A histidine sits midway along a strand that runs through this binding site, flanked by helices. The site belongs to a 7-methyl-GTP pyrophosphatase from unclassified Porticoccaceae, and the binder was a nanobody. All structures and binding outcomes described here were predicted by computation, and none was measured.

Target sequence: MKYILASESIYKKQLLLRLLSNFDQIAPKIDEIILKSEKAPDAAARLALNKGQAISESNPNSIIISSDQVAVANGRILQKPGTQIEAVDQLLYQSGKMVEFFTCVCLTKIAKSNGMIQSHKLSCTRAHFKTLTKEQIESYVLRESSYNSTGAFKAEGLGIALFRKLSSDDPTSILGLPLIDLAAILSQFNIDILLDNN

Starting nanobody: QVQLVESGGGLVQPGGSLRLSCAASGFLIYAYELGWYRQAPGKQRELVARFSSGGKPNYADSVKGRFTISGDNAKNTVYLQMNSLKPEDTAVYYCNAGPNALSSSSFGILYWGQGTQVTVSS

Here is the predicted structure of the unmutated complex.
């Protein structure tokens, strides 16, 4: 049984290496649009499931690990910025506020009965942002190129300095791959990560 | 062992009807949330209809008023009645089951069938 991480993110790779020593990476080709009227937790789960489905169909002898993260501030789902200017604007919007990050991790495999099986778990991280000046935000965005990241920051790097407080049951959830949750859903596939010598 | 087997797909003319069946084994359908999803070539799998015991069925906007999901506990089977079919309904249709499928508040295992092809063309 082979593992595939459905992401090209170096940060998700580094996180996954804490649990698994060998896996491939394949970028899923899915439409990551959040549906009209869709709640953020539902979007995170749907997108994580869809990423696993997209990779699993071409990789029937593999367990696919996928994840997705959706952020909400003041009841508004935050889009990925796409440009440095938009990332600055989004961080200005997030400054001094609490932002909720919903992160879903999913396993997908093809069962011997020729059916697809998925296991998933959702977690929430509440990120309390410092009150930040425009100068601080502009400096941050230039140093980390965070314009393609959910919430316009990368917590695995300098972005941790943007917060006054993080509240979560899983400290890796904000980083994009919740490892406590991943260990739990691996157990649902009868994989005990503490006993498996891989 | 949980298994879902879809049947009832086929070729139909626009405006026609089909009834899909999903026979479940290894679990009882009244204890699960069940749904129908579809996947057209080159597209992602999308929700068509879903229900759970005690809840109202939920439908995609594109099928409301034309499709009906139902269950028969005695036969351990879930159905999708598809009326007024359109070429845009052409897809592989998959049955899905989980204790709380796609719910943001749950974690668990989702089971999928192998799918049944529906083709709507003149």
């Amino acid at each position: 049984m082979k593992y595939i991480l459905a992401s090209e993110s170096i940060y998700k790779k580094q996180l996954l290496l804490r649990l698994l020593s060998n896996f491939d990476q394949i970028a899923p080709k899915i439409d990551e649009i959040i549906l009209k009227s869709e709640k953020a937790p539902d979007a995170a789960a749907r997108l994580a499931l869809n990423k696993g489905q997209a990779i699993s169909e071409s990789n029937p002898n593999s367990i696919i690990i996928s994840s997705d993260q959706v952020a909400v501030a003041n009841g508004r789902i935050l889009q990925k910025p796409g440009t440095q200017i938009e990332a600055v604007d989004q961080l200005l919007y997030q400054s001094g506020k609490m932002v909720e990050f919903f992160t879903c991790v999913c396993l997908t495999k093809i069962a011997k009965s020729n059916g697809m099986i998925q296991s998933h778990k959702l977690s929430c991280t509440r990120a309390h942002f410092k009150t930040l000046t425009k100068e601080q935000i502009e400096s941050y965005v230039l140093r980390e190129s965070s314009y393609n990241s959910t919430g316009a920051f990368k917590a695995e790097g300098l972005g941790i300095a943007l917060f006054r407080k993080l509240s979560s049951d899983d400290p890796t959830s904000i980083l994009g791959l919740p490892l406590i949750d991943l260990a739990a859903i691996l157990s649902q596939f009868n994989i005990d990560i503490l006993l498996d010598n891989n | 062992q949980v298994q879902l087997v879809e049947s009832g797909g086929g070729l139909v003319q626009p405006g026609g009807s089909l009834r899909l069946s999903c026979a479940a084994s290894g679990f009882l359908i009244y204890a699960y949330e069940l749904g129908w999803y579809r996947q057209a070539p080159g597209k992602q799998r999308e929700l068509v209809a879903r229900f759970s015991s005690g809840g109202k069925p939920n439908y995609a906007d594109s099928v409301k008023g034309r499709f009906t999901i139902s269950g028969d506990n005695a036969k351990n089977t879930v159905y999708l009645q598809m009326n007024s079919l359109k070429p845009e309904d052409t897809a592989v249709y998959y049955c899905n089951a989980g204790p709380n499928a796609l719910s943001s508040s749950s974690f668990g295992i989702l089971y999928w069938g192998q799918g049944t092809q529906v083709t709507v063309s003149s």

Residues are numbered sequentially along each chain, without an antibody numbering scheme. The histidine is the target's His120. In the starting model, the nanobody's Gly108, Leu110 and Trp112 paired backbone to backbone with target His120, Gln118 and Met116, respectively. Phe107, in the nanobody's CDR3 loop, lay against target Lys121, Ile185 and Gln188. From the framework, Gln44 hydrogen-bonded to target Asp31 and Asn50, and Arg45 formed a salt bridge with target Glu57.

Each mutant of the nanobody was made from, and compared with, the best design at that point, called the parent sequence.

## Mutant 1: position 106

S106Y, in CDR3, raised predicted affinity. The serine had only grazed target His120 and Leu122. Tyrosine rested against target Pro41 and Leu122, hydrogen-bonded to Asp42 and paired its backbone with Leu122. A ring with a polar tip probably suited this mix of nonpolar and acidic neighbours. The mutant became the parent sequence.

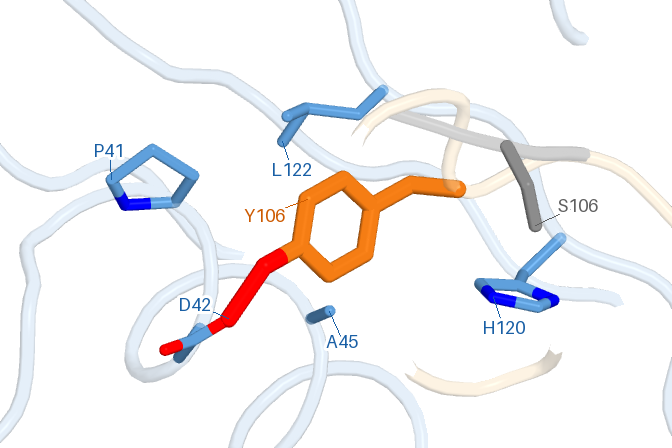
S106Y near target Pro41, Asp42, Ala45, His120 and Leu122, with the old side chain gray, the new one orange and target residues blue. The close-ups each come from a single predicted structure, whose polar contacts are dashed; only those that persist from model to model count as bonds in the text.

## Mutant 2: position 108

With G108T, predicted affinity was lower. Threonine kept the backbone pairing with target His120 and added side-chain contact, but a further hydrogen bond from the glycine backbone to that histidine disappeared. The added contact apparently did not make up for disturbing this close fit, and glycine was retained.

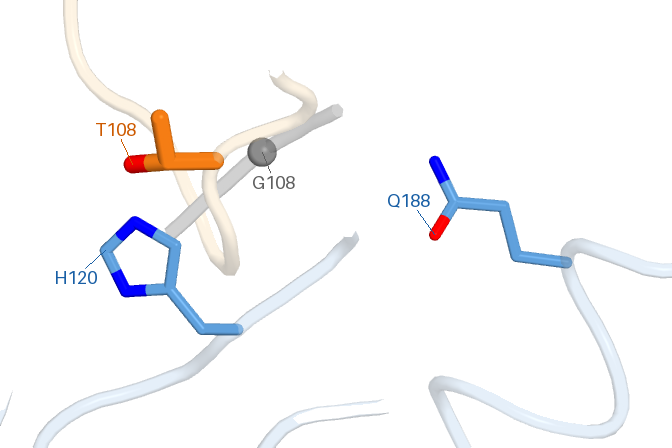
G108T beside target His120 and Gln188.

## Mutant 3: positions 106 to 108

Y106E + F107L + G108D gave much lower predicted affinity and was discarded. Glu106 lost the tyrosine's contacts with target Pro41, Asp42 and Leu122, perhaps repelled by the aspartate. Leu107 kept the phenylalanine's partners and added target Ala184, while Asp108 pressed on His120. No single mutation could be blamed.

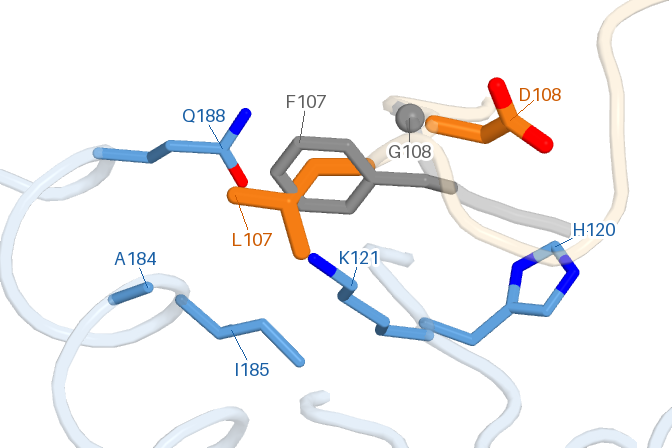
F107L and G108D with target His120, Lys121, Ala184, Ile185 and Gln188.

## Mutant 4: positions 108, 110 and 111

Predicted affinity fell sharply for G108S + L110F + Y111I, which was dropped. In the parent sequence, Gly108 and Leu110 had paired with the target strand, Leu110 had also touched target Leu49, and Tyr111 had covered target Ile117. The mutant could not be placed reliably, so there were no new contacts to explain the loss.

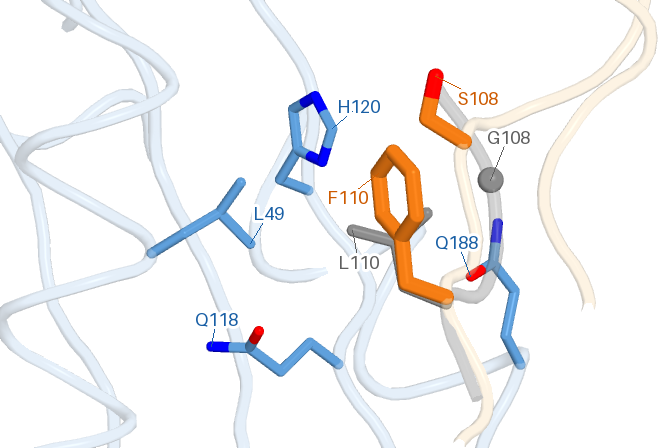
L110F and G108S with target Leu49, Gln118, His120 and Gln188.

## Mutant 5: positions 106, 107 and 111

Y106W + F107H + Y111N lowered predicted affinity greatly and was not kept. Trp106 held target Leu122 but lost Pro41 and Asp42. His107 gave up target Ile185 while hydrogen-bonding to Ser119 and Gln188, and Asn111 left Ile117. The nanobody shifted, breaking its framework links to target Asp31 and Glu57. New polar bonds seemed a poor exchange for these losses.

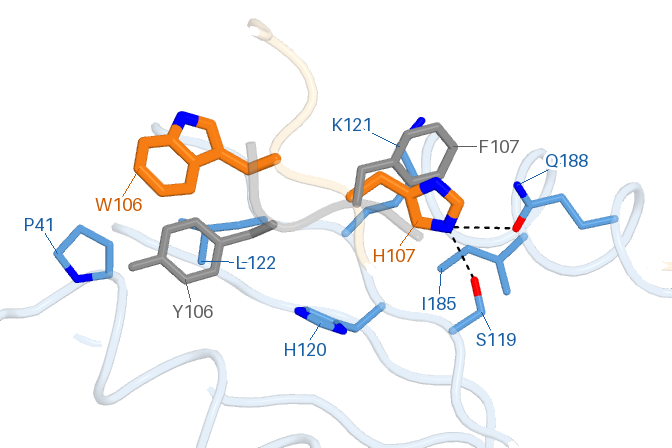
F107H and Y106W among target Pro41, Ser119, His120, Lys121, Leu122, Ile185 and Gln188.

## Mutant 6: position 108

G108S on its own produced lower predicted affinity. Like threonine, serine touched target His120 and kept the strand pairing but lost the additional backbone hydrogen bond. Even a small side chain therefore seemed costly here, and the parent sequence stood.

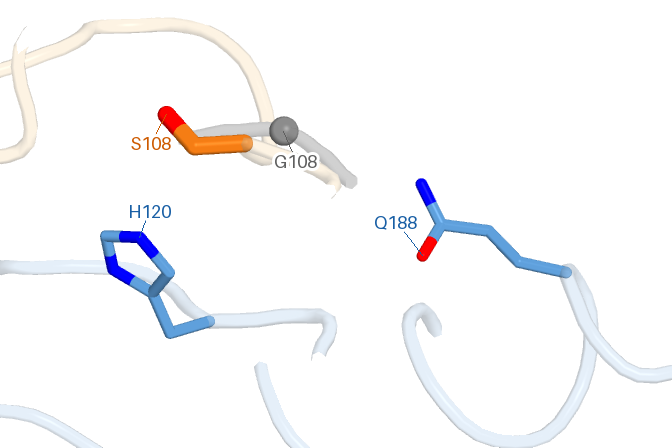
G108S next to target His120 and Gln188.

## Mutant 7: positions 106, 108 and 109

For Y106W + G108Q + I109N, predicted affinity was far lower, and the mutant was set aside. The replaced residues had engaged target Pro41, Asp42, Leu122, His120 and Gln188. No trustworthy binding arrangement emerged, leaving the cause unresolved.

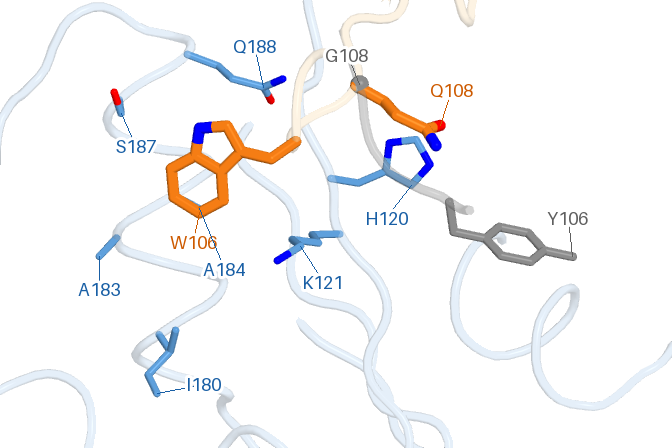
Y106W and G108Q, laid onto the earlier design's pose, near target His120, Lys121, Ile180, Ala183, Ala184, Ser187 and Gln188.

## Mutant 8: positions 102, 103 and 105

L102P + S103T + S105G gave higher predicted affinity. None of these CDR3 positions had made steady target contact in the parent sequence, and afterwards only Gly105 brushed target Leu122. Contacts thus did not explain the gain. Proline restricts a backbone and glycine permits tight turns, so the loop may have adopted its bound shape more readily. All three mutations were carried forward.

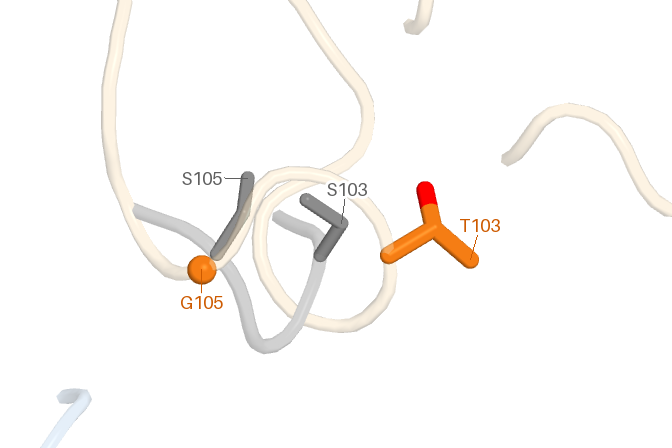
S105G and S103T, with no target residue close enough to be drawn.

## Mutant 9: positions 106, 108 and 111

A large drop in predicted affinity followed Y106I + G108V + Y111I. Ile106 lost the tyrosine's hold on target Pro41, Asp42 and Leu122, and Ile111 no longer covered target Ile117. Val108 leaned on His120 without the additional hydrogen bond. The shorter, branched isoleucines may have lacked the reach of the rings. The parent sequence was unchanged.

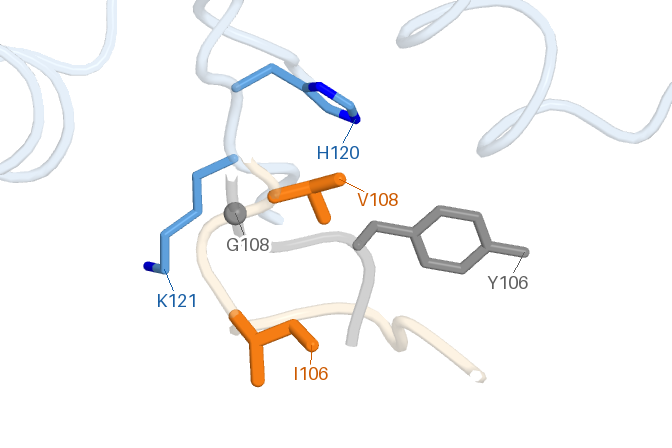
Y106I and G108V near target His120 and Lys121, with the old binder laid onto the new pose.

## Mutant 10: position 108

G108L alone made predicted affinity much lower and was rejected. Leucine preserved the hydrogen bonding to target His120 and added side-chain contact. However, the nanobody's Tyr106 lost its backbone pairing with target Leu122, and Gln44 lost target Asn50. Bulk here seemed to displace other parts of the interface, so the local hydrogen bonds could not be the whole reason glycine was favoured.

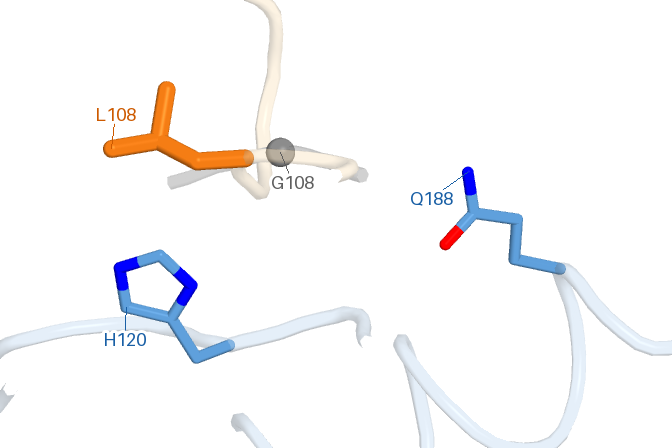
G108L alongside target His120 and Gln188.

## Mutant 11: positions 106 to 108

Y106W + F107E + G108L left predicted affinity far below that of the parent sequence, which was kept. Trp106 only skimmed the strand and lost target Pro41 and Asp42. Glu107 stayed against target Lys121 and Gln188 but lost Ile185 and formed no salt bridge. Leu108 again touched His120, and its known penalty obscured the effects of the other mutations.

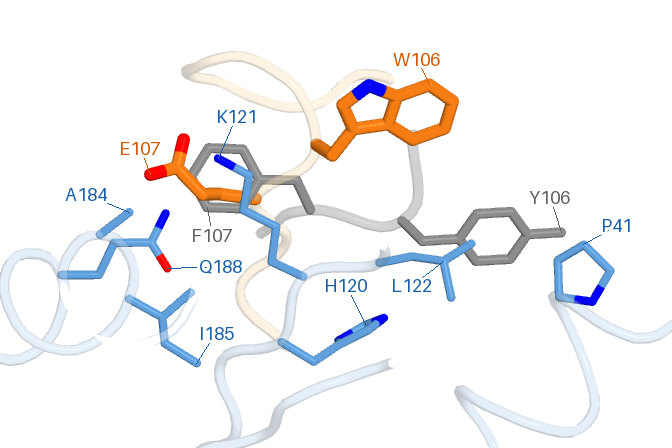
F107E and Y106W with target Pro41, His120, Lys121, Leu122, Ala184, Ile185 and Gln188.

## Mutant 12: positions 33, 106 and 108

Predicted affinity was lower with E33V + Y106K + G108N, and the mutant was not pursued. Position 33, in CDR1, had no steady target contact in either form. Lys106 lost the tyrosine's partners and, despite its positive charge, did not pair with target Asp42. Asn108 lay against His120, while the nanobody's Ile109 lost target Gln188. Either CDR3 mutation might have contributed.

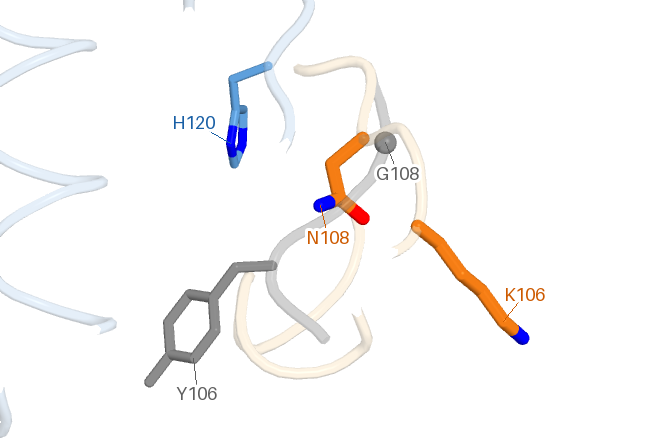
Y106K and G108N near target His120, with the old binder laid onto the new pose.

## Mutant 13: positions 104 and 107

S104V + F107I raised predicted affinity. Where serine had made no steady contact, Val104 settled against target Phe102, Leu122, Ser123 and Cys124, a largely nonpolar patch. Ile107 kept the phenylalanine's partners and added target Ala184. The nanobody's Pro102 now reached target Asp42, Ala45 and Leu122, while Gly105 took over the backbone pairing with Leu122 from Tyr106, which retained only glancing contacts. Better nonpolar burial was a plausible cause, although the mutations were not tested separately. This became the parent sequence.

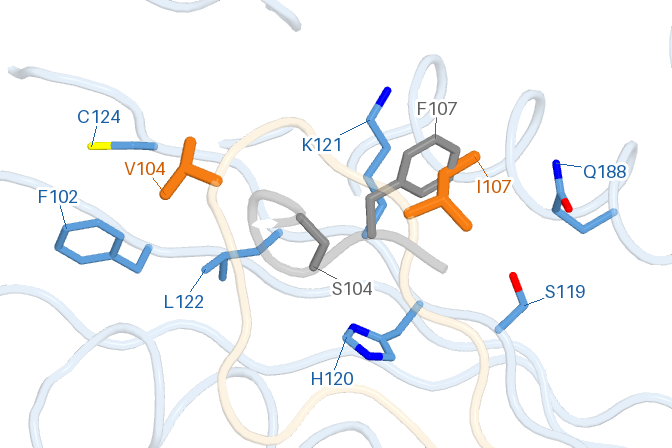
F107I and S104V among target Phe102, Ser119, His120, Lys121, Leu122, Cys124 and Gln188.

## Mutant 14: position 54

G54R, in CDR2, left predicted affinity about the same. Neither glycine nor arginine made steady target contact, so the added charge presumably had no partner. The mutation was not adopted.

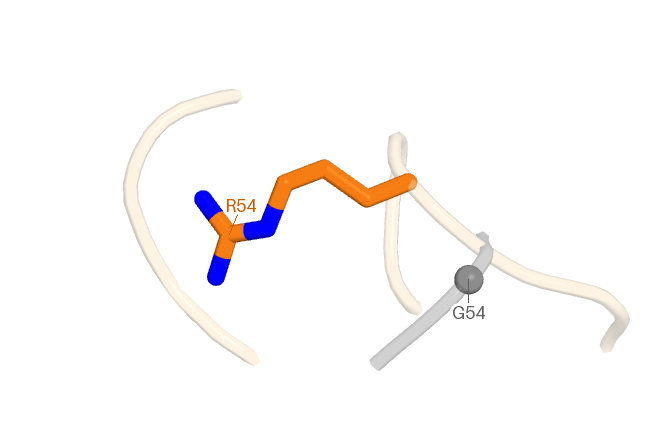
G54R, with the old binder laid onto the new pose and no target residue close enough to be drawn.

## Mutant 15: positions 105 to 107

G105M + Y106I + I107Q caused a steep fall in predicted affinity and was discarded. Met105 touched target Asp42, and the backbone pairing with Leu122 passed to Ile106. Gln107 kept target Lys121 but lost Ala184, Ile185 and Gln188, while the nanobody's Pro102 lost Asp42, Ala45 and Leu122. Together, the mutations appeared to undo nonpolar contacts on both sides of the strand.

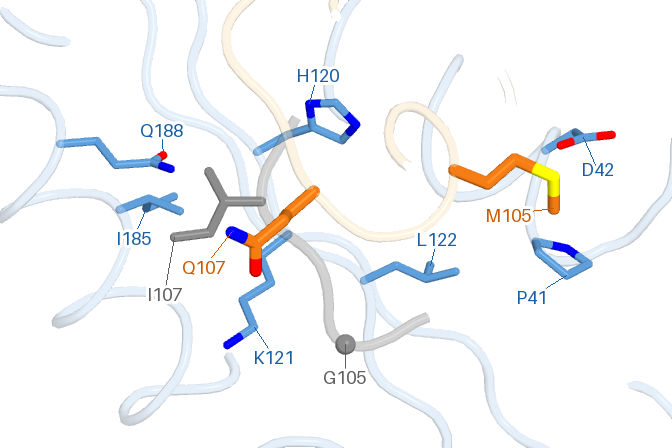
I107Q and G105M with target Pro41, Asp42, His120, Lys121, Leu122, Ile185 and Gln188.

## Mutant 16: positions 30 and 99

With Y30S + P99T, predicted affinity was essentially unchanged. Position 30, in CDR1, made no steady target contact, and position 99, in CDR3, only grazed target His120 as either residue. Both seemed peripheral, and neither mutation was kept.

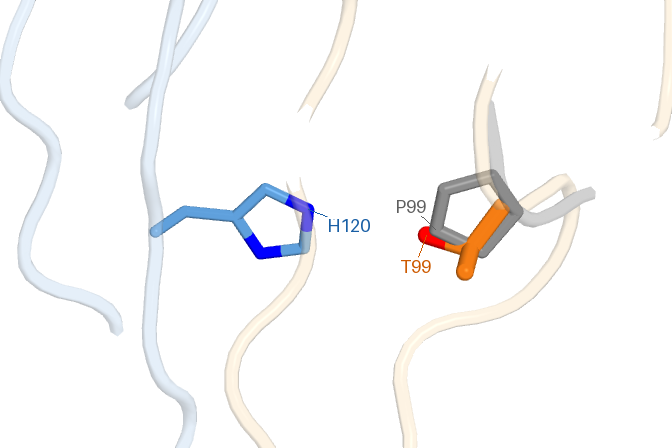
P99T near target His120.

## What the predictions favoured

The best design was mutant 13, carrying L102P + S103T + S104V + S105G + Y106's original mutation, S106Y, + F107I. Its predicted affinity was far higher than that of the starting nanobody, and its interface was modelled with confidence.

Final nanobody: QVQLVESGGGLVQPGGSLRLSCAASGFLIYAYELGWYRQAPGKQRELVARFSSGGKPNYADSVKGRFTISGDNAKNTVYLQMNSLKPEDTAVYYCNAGPNAPTVGYIGILYWGQGTQVTVSS

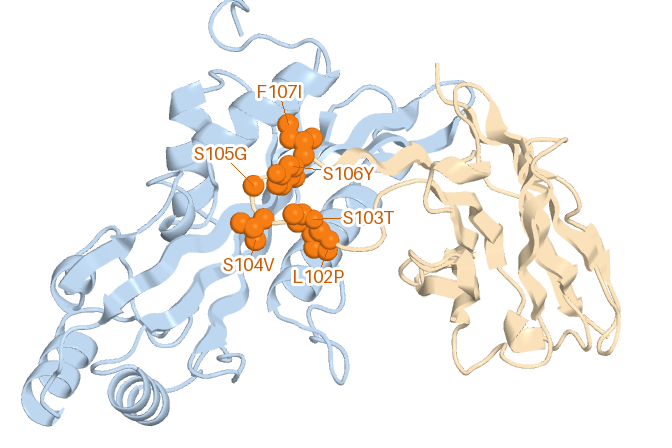
The whole final complex, with the target pale blue, the binder pale orange and side chains that differ from the start as orange spheres.

The predictions favoured a binder that ran alongside the target strand, with Gly105, Gly108, Leu110 and Trp112 pairing with the backbone of target Leu122, His120, Gln118 and Met116. Position 108 showed the clearest preference, since every mutant lacking its glycine had lower predicted affinity.

Around this pairing, the models favoured nonpolar side chains: proline at 102 against target Pro41, Ala45 and Leu122, valine at 104 against target Phe102 and Cys124, and isoleucine at 107 against target Ala184 and Ile185. The binder's Leu110 and Tyr111 covered target Leu49 and Ile117. Tyrosine at 106 helped when introduced, although its direct contacts later faded. Framework Gln44 and Arg45, never varied, supplied polar links to target Asp31 and Glu57.

The predictions argued most firmly against any side chain at 108. They also disfavoured polar or charged residues at 107 and replacement of Tyr106 or Tyr111, though that evidence came only from combined mutations.